The target was a DUF3783 domain-containing protein from Eubacteriales, possibly represented here by a single domain.

Target sequence: METVLLYQIKGTKTAVLLKPVLLKLGIRVRIVEPEQYLQSIGFLAGNKAFAESPEAYDGAGFDEPMMVMAGFSERKLDLFLTEMRRKKVPPIALKAIVTTQNQAWNSLQLYRELKEEHEKMKSYRK

Starting minibinder sequence: SSDEEERARFFRRLSRLERRVAERAAEGAISRKQARKLIRIIRAIRRAKREGDRERVFELLERLALLLQKIAPDLLDIFRELLQ

The predicted pose of the binder on its target:
């Protein structure tokens, strides 16, 4: 079952426009609050092999949205991204797919990695 | 100059990634269709970079990063080297 983990999206134009797309495509949504940032990505995505951590993060939330996609086939991923574009959902710069490697990471580690990659990719625009 | 060196390094690393994708297909680790999809994007990046189309390079790098995560996540280390 396809699941999307959404970070720092509440109250944004993106949240308003993304919701109908997720509903149309039958994609399950999980809003990840900062208190949950120390949980493994695998746990957040519903993988029962990953145990819930007792630690809660008490720092600031991320300073921009992040979207993590779990359980997507290539076809469903293409449909989702195409539908987001067709419905003019604002781009979410920090996007990832759950992998064997990153499902053991927590959201802080994933955010840091995606942010670094995105900034490096942006440098090729200049 | 260091700009010319960085550009040459980018193209060398992009070619390395393309070869590794082809190798994964030859080993049966990814399908031939998946390999063609990745190689098509890699070649488009090469073209865009040669043409100086910086916005297109950025868009294609984003697309490549996402597809590698889905299709061949073991190649992400090589992709990340490309970005350095």
């Amino acid at each position: 079952m396809e699941t999307v983990l959404l970070y720092q999206i509440k109250g944004t134009k993106t949240a308003v426009l993304l919701k109908p797309v997720l509903l149309k495509l039958g994609i399950r949504v999980r809003i990840v609050e900062p208190e949950q940032y120390l949980q493994s990505i695998g746990f957040l995505a519903g993988n029962k092999a990953f145990a819930e951590s007792p630690e809660a993060y008490d720092g600031a939330g991320f300073d921009e949205p992040m979207m993590v996609m779990a359980g997507f086939s290539e076809r469903k991923l293409d449909l989702f991204l195409t539908e987001m574009r067709r419905k003019k959902v604002p781009p979410i710069a920090l996007k990832a797919i759950v992998t064997t490697q990153n499902q053991a990471w927590n959201s802080l580690q994933l955010y840091r990695e995606l942010k670094e990659e995105h900034e490096k990719m942006k440098s090729y625009r200049k | 100059s260091s700009d010319e060196e960085e550009r040459a390094r980018f193209f060398r690393r992009l070619s390395r990634l393309e070869r590794r994708v082809a190798e994964r297909a030859a080993e049966g680790a990814i399908s031939r269709k998946q390999a063609r999809k990745l190689i098509r994007i890699i070649r488009a990046i090469r073209r865009a970079k040669r043409e100086g189309d910086r916005e297109r390079v950025f868009e294609l790098l984003e697309r490549l990063a996402l597809l590698l995560q889905k299709i061949a996540p073991d190649l992400l280390d090589i992709f990340r080297e490309l970005l350095q």

All structures and binding changes were computed by a predictive model, and none was measured.

The first design changed the binder's L to Y at position 61, in helix 3, where leucine rested against target M121 and Y124. With this substitution, binding was predicted to weaken. The model could not place the binder reliably, perhaps because the space suited leucine better than a larger, polar-tipped ring.

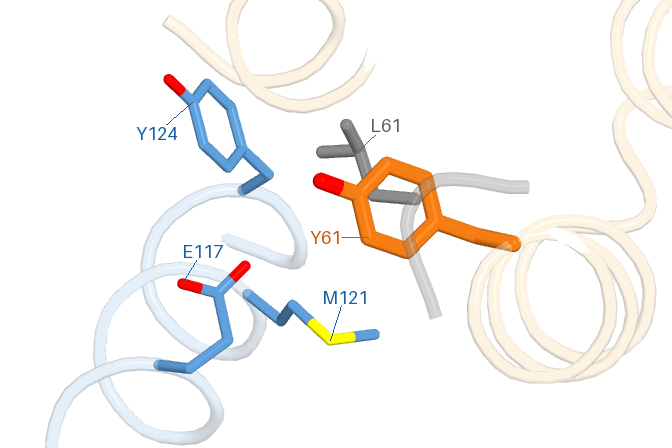
L to Y at position 61 near target E117, M121 and Y124, with the old side chain gray, the new one orange and target residues blue. Throughout, dashed lines are the polar contacts of just the one model drawn; the text goes by what most predictions agree on, which may be fewer bonds.

The next design combined K to M at position 49, P to K at 73, L to R at 82 and L to F at 83. Binder K49 had grazed target Y124, P73 had met T99, L82 had made a backbone hydrogen bond to Y124, and L83 had contacted K120, M121 and Y124. Predicted affinity fell. No dependable complex emerged, and no single substitution could be blamed.

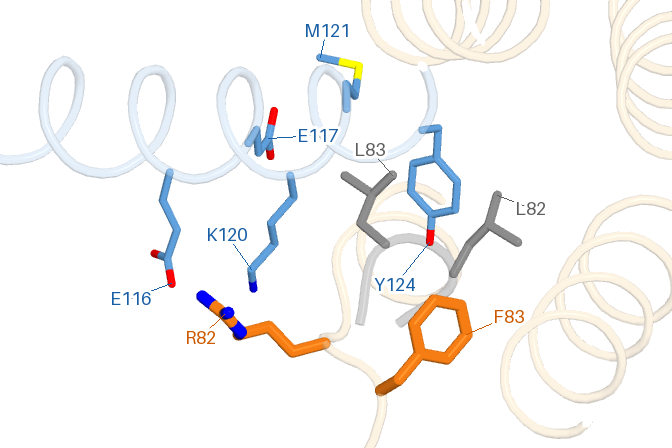
L to F at position 83 and L to R at 82, overlaid on the earlier pose near target K120, M121 and Y124.

Q to I at position 69 replaced a helix 3 glutamine that hydrogen-bonded to the backbone of target I97. The substitution was predicted to be detrimental. Isoleucine only brushed target T99, and its hydrocarbon side chain could not supply the hydrogen bond, a likely cause of the decline.

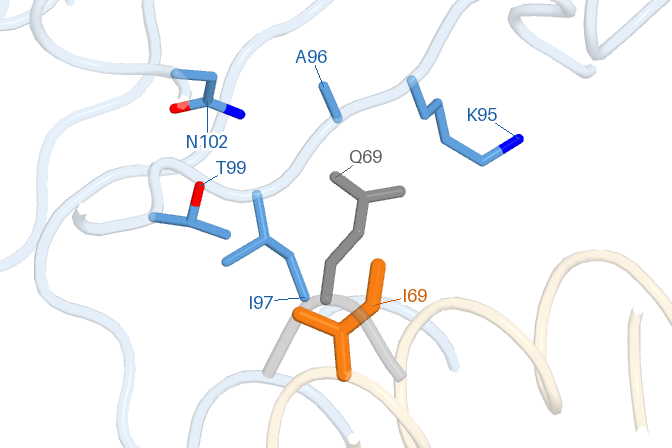
Q to I at position 69 near target I97 and T99.

E to R at position 6 reversed a charge in helix 1, at a site without sustained target contact. It appeared neutral for modelled binding and was not retained. Arginine also stayed clear of the target, which probably explained the indifference.

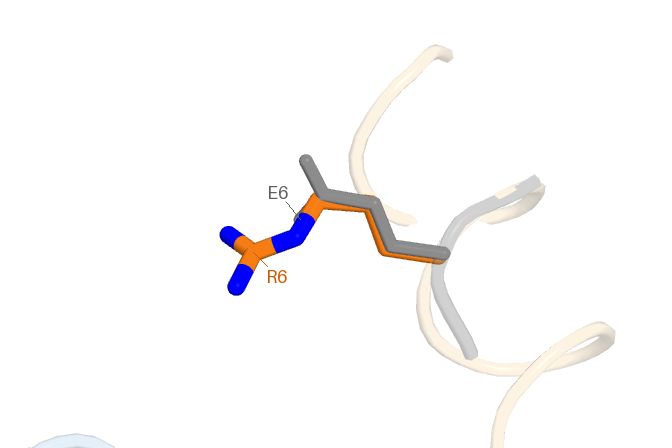
E to R at position 6, with no target residue close enough to draw.

K to I at position 70 replaced a helix 3 lysine that hydrogen-bonded to the backbone of target F72 and lay against S73, E74 and I97. The complex was predicted to be tighter, and this design became the current lead. Isoleucine kept those neighbours and reached target L77. Fitting a nonpolar side chain among F72, L77 and I97 apparently outweighed the lost hydrogen bond.

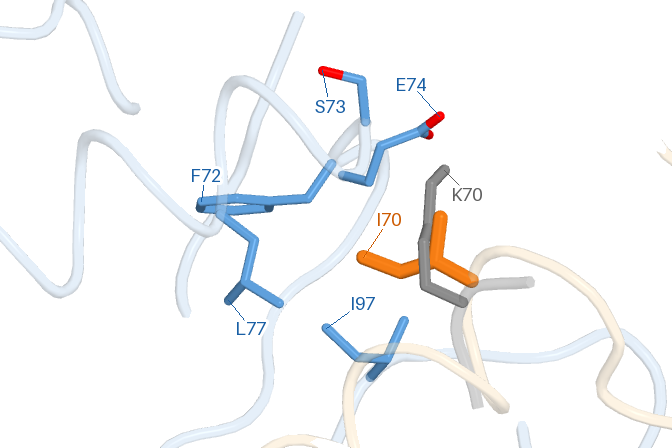
K to I at position 70 among target F72, L77 and I97.

F to Y at position 10, Q to F at 34, F to Q at 58 and L to I at 83 came together. Binder F10 had touched target Y124, Q34 had hydrogen-bonded to E74, F58 had lain across H118, M121, K122 and R125, and L83 had met K120 and M121. With these changes, binding was expected to stay about the same, and the current lead stood. The new residues kept the same partners, with Q58 hydrogen-bonding to target H118 and the K122 backbone. Gains and losses may have cancelled.

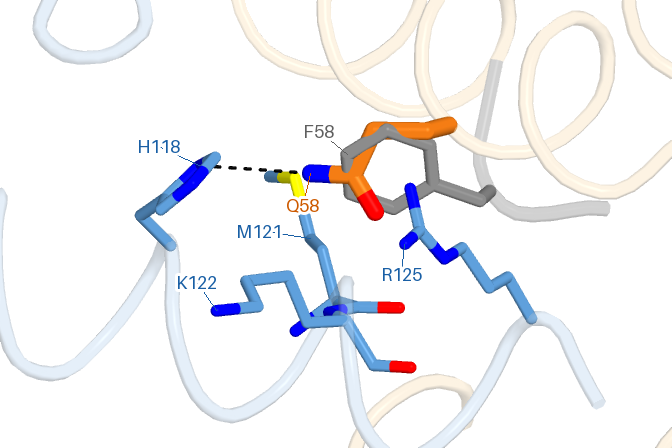
F to Q at position 58 beside target H118, M121, K122 and R125.

L to I at position 66 altered a helix 3 residue lying against the target strand at K95, A96 and I97. The variant showed a large loss of predicted affinity, and its placement became uncertain. Since the two residues are similarly hydrophobic, shape was the likely cause: isoleucine branches nearer the backbone, which can spoil a close fit and suits helices less well.

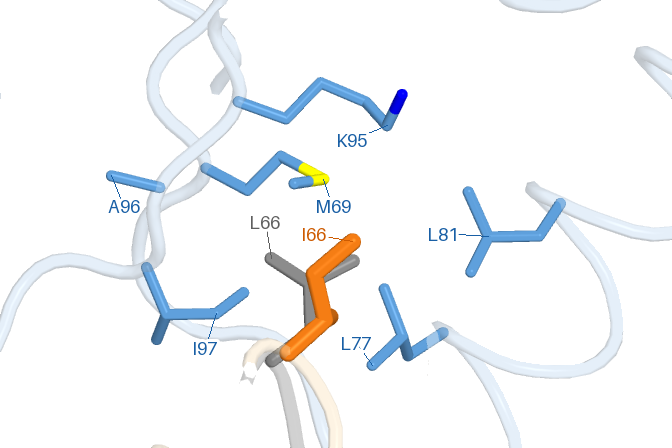
L to I at position 66 near target K95, A96 and I97.

R to E at position 54 replaced a helix 3 arginine that contacted target Y124, R125 and K126 and hydrogen-bonded to the K126 backbone. This was predicted to be strongly detrimental. Glutamate only skimmed Y124, and the salt bridge from binder E55 to target R125 disappeared. Despite the basic residues nearby, a long, positive side chain seemed preferable, possibly because K126 ended the modelled chain with a negative carboxylate.

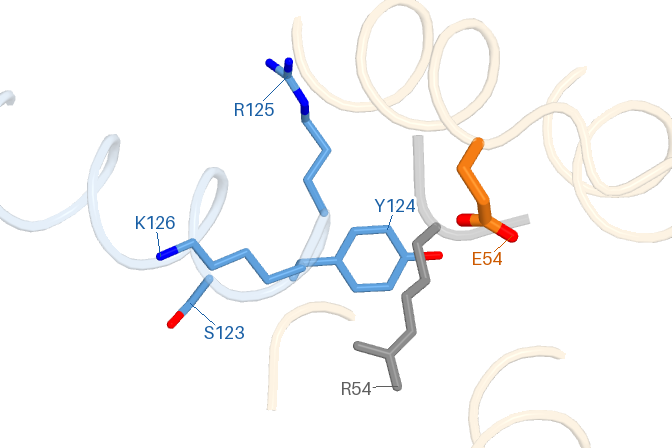
R to E at position 54 near target Y124, R125 and K126.

V to R at position 57 changed another helix 3 residue resting on target Y124. The substitution seemed to hurt modelled binding. Arginine kept that contact and hydrogen-bonded to the Y124 backbone, but binder R54 lost contact with target Y124, and binder L61 with target M121. The larger side chain may have unsettled its neighbours.

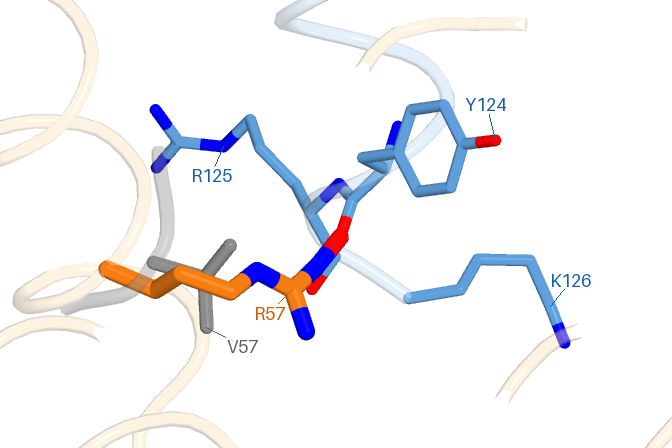
V to R at position 57 near target Y124, R125 and K126.

L to K at position 83 placed a charge in helix 4, where leucine met target K120 and M121. The complex was predicted to be much weaker than that of the current lead. Lysine formed a salt bridge with target E117 and touched M121 and Y124, but binder Q69 lost its hydrogen bond to target I97. The new ion pair apparently could not compensate for removing a hydrophobic residue here.

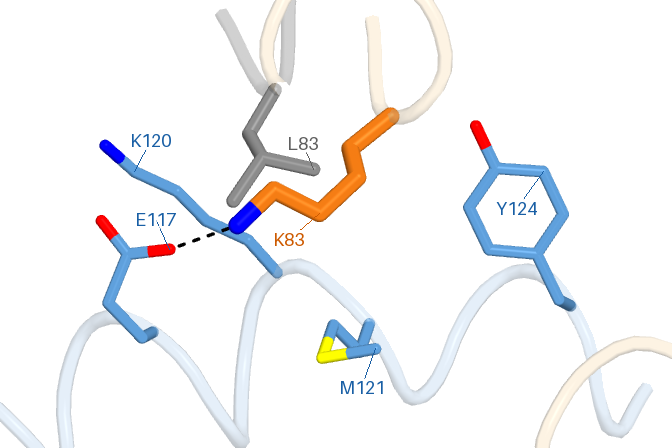
L to K at position 83 near target E117, K120, M121 and Y124.

P to E at position 73 replaced a helix 4 proline that made only glancing contact with target T99. With this substitution, binding was predicted to improve greatly, and the design became the current lead, carrying I70 and E73. Glutamate settled against target T99 and T100, hydrogen-bonding to the T100 side chain and the backbones of T100 and Q101. Its carboxylate probably satisfied donors in this loop that proline could not.

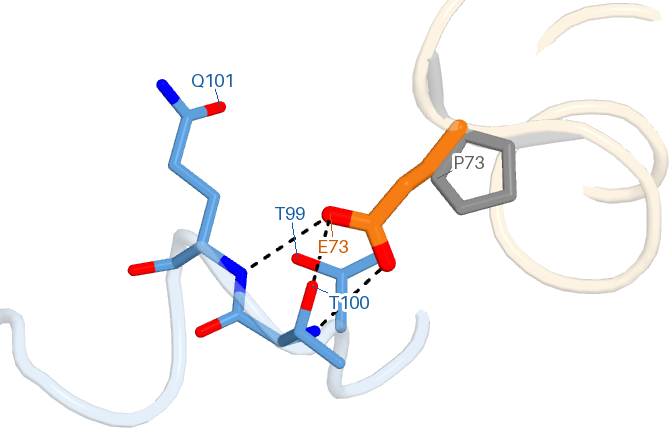
P to E at position 73 beside target T99, T100 and Q101.

The following design combined F to R at position 58, L to I at 66, I to F at 70 and E to V at 73. Binder F58 had contacted the target helix around M121, L66 and I70 had shared L77 and I97, and E73 had bonded to the T100 loop. Predicted affinity dropped sharply, and no reliable arrangement was found. I66 had already been damaging alone, so the other substitutions could not be judged separately.

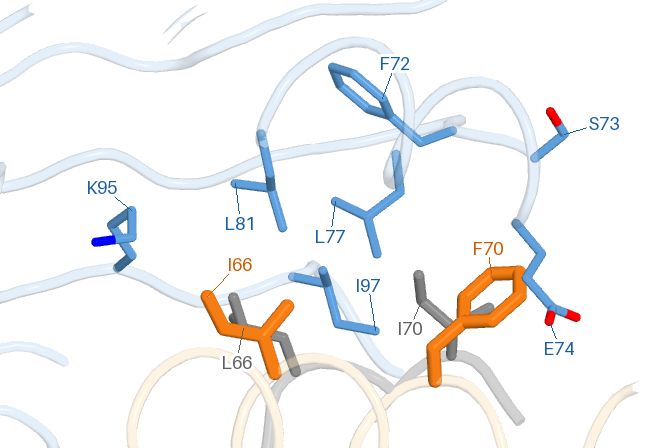
L to I at position 66 and I to F at 70 near target F72, L77 and I97.

E to R at position 6, still a site without lasting target contact, was then applied to the current lead. It was predicted to be neutral and was set aside. Arginine again found no steady partner, consistent with a position outside the interface.

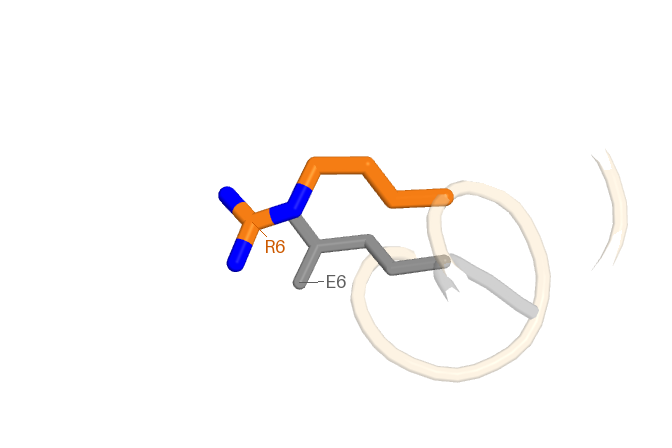
E to R at position 6, too far from the target for any of its residues to appear.

F to E at position 58, E to N at 73, F to Y at 79 and Q to E at 84 were made together. Binder F58 had spanned target H118, M121, K122 and R125, E73 had bonded to T100 and Q101, and F79 and Q84 had grazed M121 and K120, respectively. The combination seemed to hurt modelled binding severely. E58 paired with target R125 but left H118 and K122, N73 made none of the loop hydrogen bonds, and Y79 and E84 remained peripheral. The changes at 58 and 73 were both plausible causes.

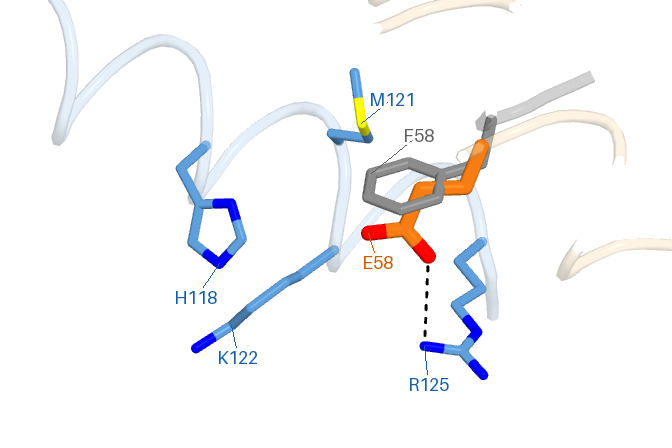
F to E at position 58 beside target H118, M121, K122 and R125.

R to K at position 54 kept the charge of the residue that contacted target Y124, R125 and K126. The complex was predicted to be about as tight as that of the current lead, which kept arginine. Lysine retained all these neighbours without the hydrogen bond to the K126 backbone, suggesting that length and positive charge mattered more than that bond.

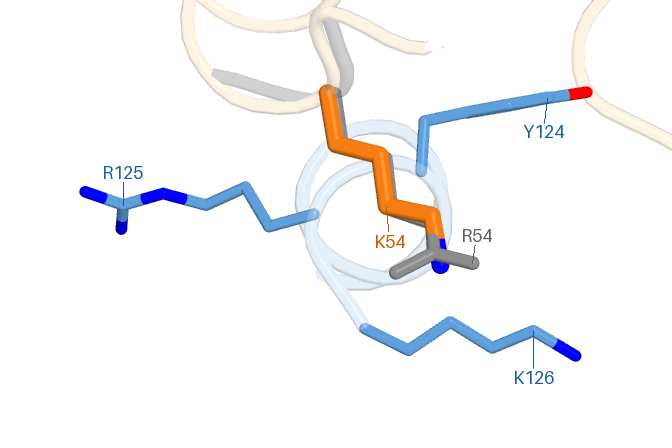
R to K at position 54 near target Y124, R125 and K126.

Another design joined E to R at position 6, R to Y at 63, A to S at 65 and Q to D at 84. Binder E6 and A65 had lacked steady contacts, R63 had paired with target D78 while lying near the like-charged R85, and Q84 had brushed K120. With this set, binding was predicted to improve, and all four substitutions entered the current lead. Y63 hydrogen-bonded to target D78 and lay against L81, S65 hydrogen-bonded to E117, and D84 formed a salt bridge with K120. These contacts and relief of the repulsion may each have helped, whereas R6, neutral alone, probably added little.

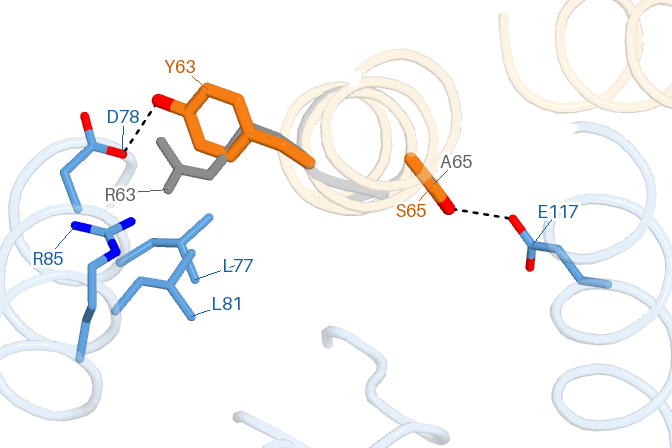
R to Y at position 63 and A to S at 65 near target D78, L81, R85 and E117.

I to M at position 71 changed a helix 3 residue just in reach of target E74. Predicted affinity was essentially unchanged, and isoleucine was kept. Methionine met target E74 more fully while binder I70 lost contact with it, perhaps an even exchange.

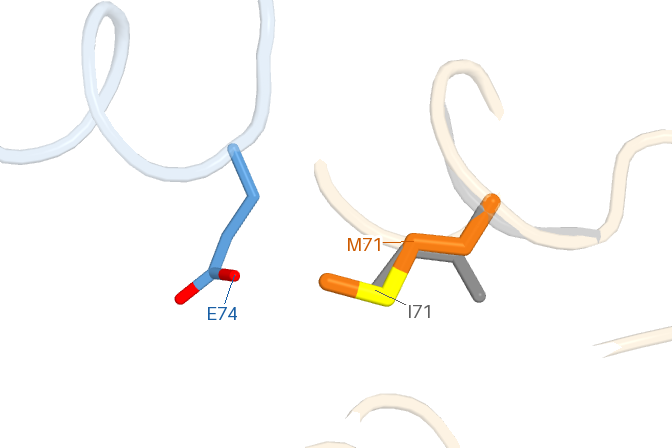
I to M at position 71 beside target E74.

L to A at position 61, L to H at 67, E to Y at 73 and R to Q at 80 were introduced together. Binder L61 had contacted target M121 and Y124, L67 had skimmed E74 and L77, E73 had bonded to the T100 and Q101 backbones, and R80 had grazed Q101. The set was predicted to be strongly detrimental. H67 and Q80 gained hydrogen bonds to target D78 and E117, respectively, but A61 scarcely reached M121 and Y73 made no loop hydrogen bonds. The losses probably outweighed the gains.

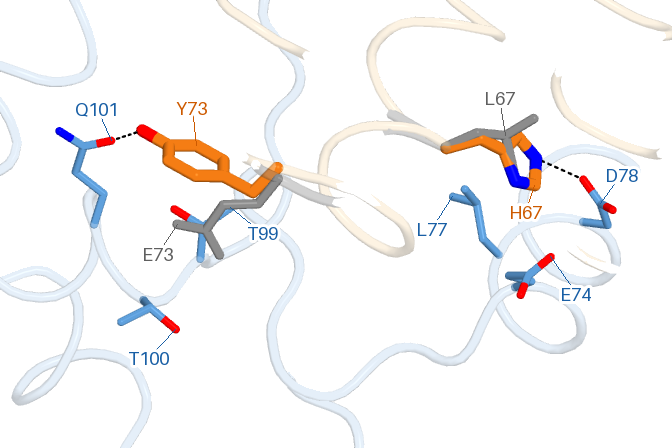
E to Y at position 73 and L to H at 67 near target D78, T99 and Q101.

K to G at position 37, R to E at 54, E to L at 62 and E to L at 73 formed a further design. Binder K37 had made salt bridges with target E74 and D78, R54 had bonded to K126, E62 had touched M121, and E73 had bonded to the T100 loop. The combination seemed to hurt modelled binding. L62 still met target M121, but G37 had no partner, E54 no longer reached K126, and L73 touched only T99. Any of these losses could have contributed.

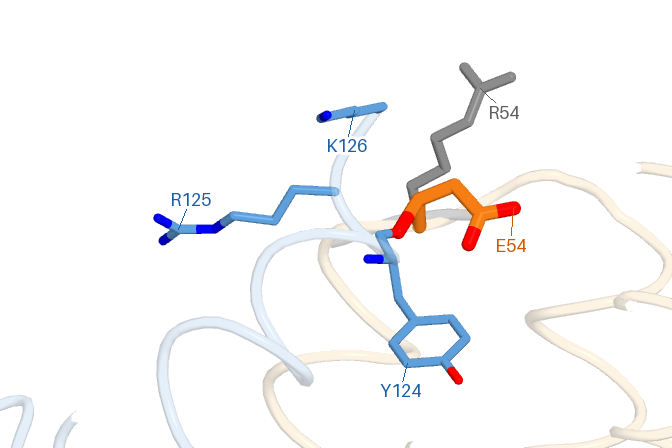
R to E at position 54 beside target Y124, R125 and K126.

The best design overall carried R6, Y63, S65, I70, E73 and D84. Its interface was modelled with confidence, and its predicted binding far exceeded that of the starting minibinder.

Final sequence: SSDEERRARFFRRLSRLERRVAERAAEGAISRKQARKLIRIIRAIRRAKREGDRERVFELLEYLSLLLQIIAEDLLDIFRELLD

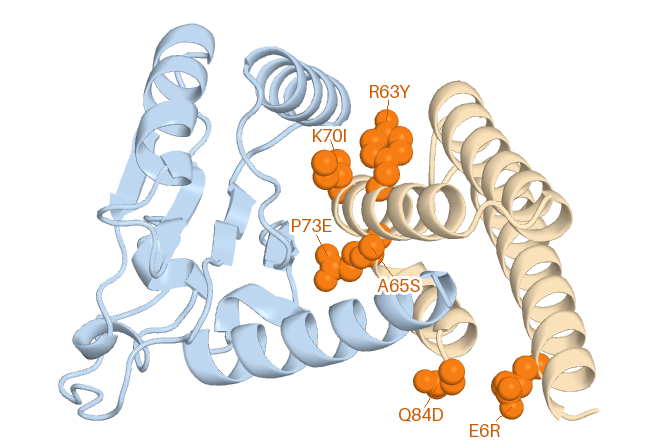
The final complex, with the target pale blue, the binder pale orange and side chains differing from the start as orange spheres.

The predictions favored a binder whose helix 3 set well-fitted nonpolar side chains against two target patches. Around target L77 and I97, these were leucine at position 66 and isoleucine at 70. Around target M121 and Y124, they were valine at 57 and leucine at 61, joined by a nonpolar residue at 83 in helix 4. Phenylalanine at 58 also covered this region, although glutamine was tolerated in one combination.

The favored polar residues were glutamate at 73 for the backbone of target T100 and Q101, glutamine at 69 for the backbone of target I97, and arginine or lysine at 54 for the target's chain end. Binder Y63, S65 and D84 were supported only as a group. The models argued against isoleucine at 66 or 69, tyrosine at 61, arginine at 57, glutamate at 54 and lysine at 83, and every design that gave up E73 fared worse, though always alongside other substitutions. A new hydrogen bond or salt bridge did not raise predicted affinity when it came at the expense of these core contacts.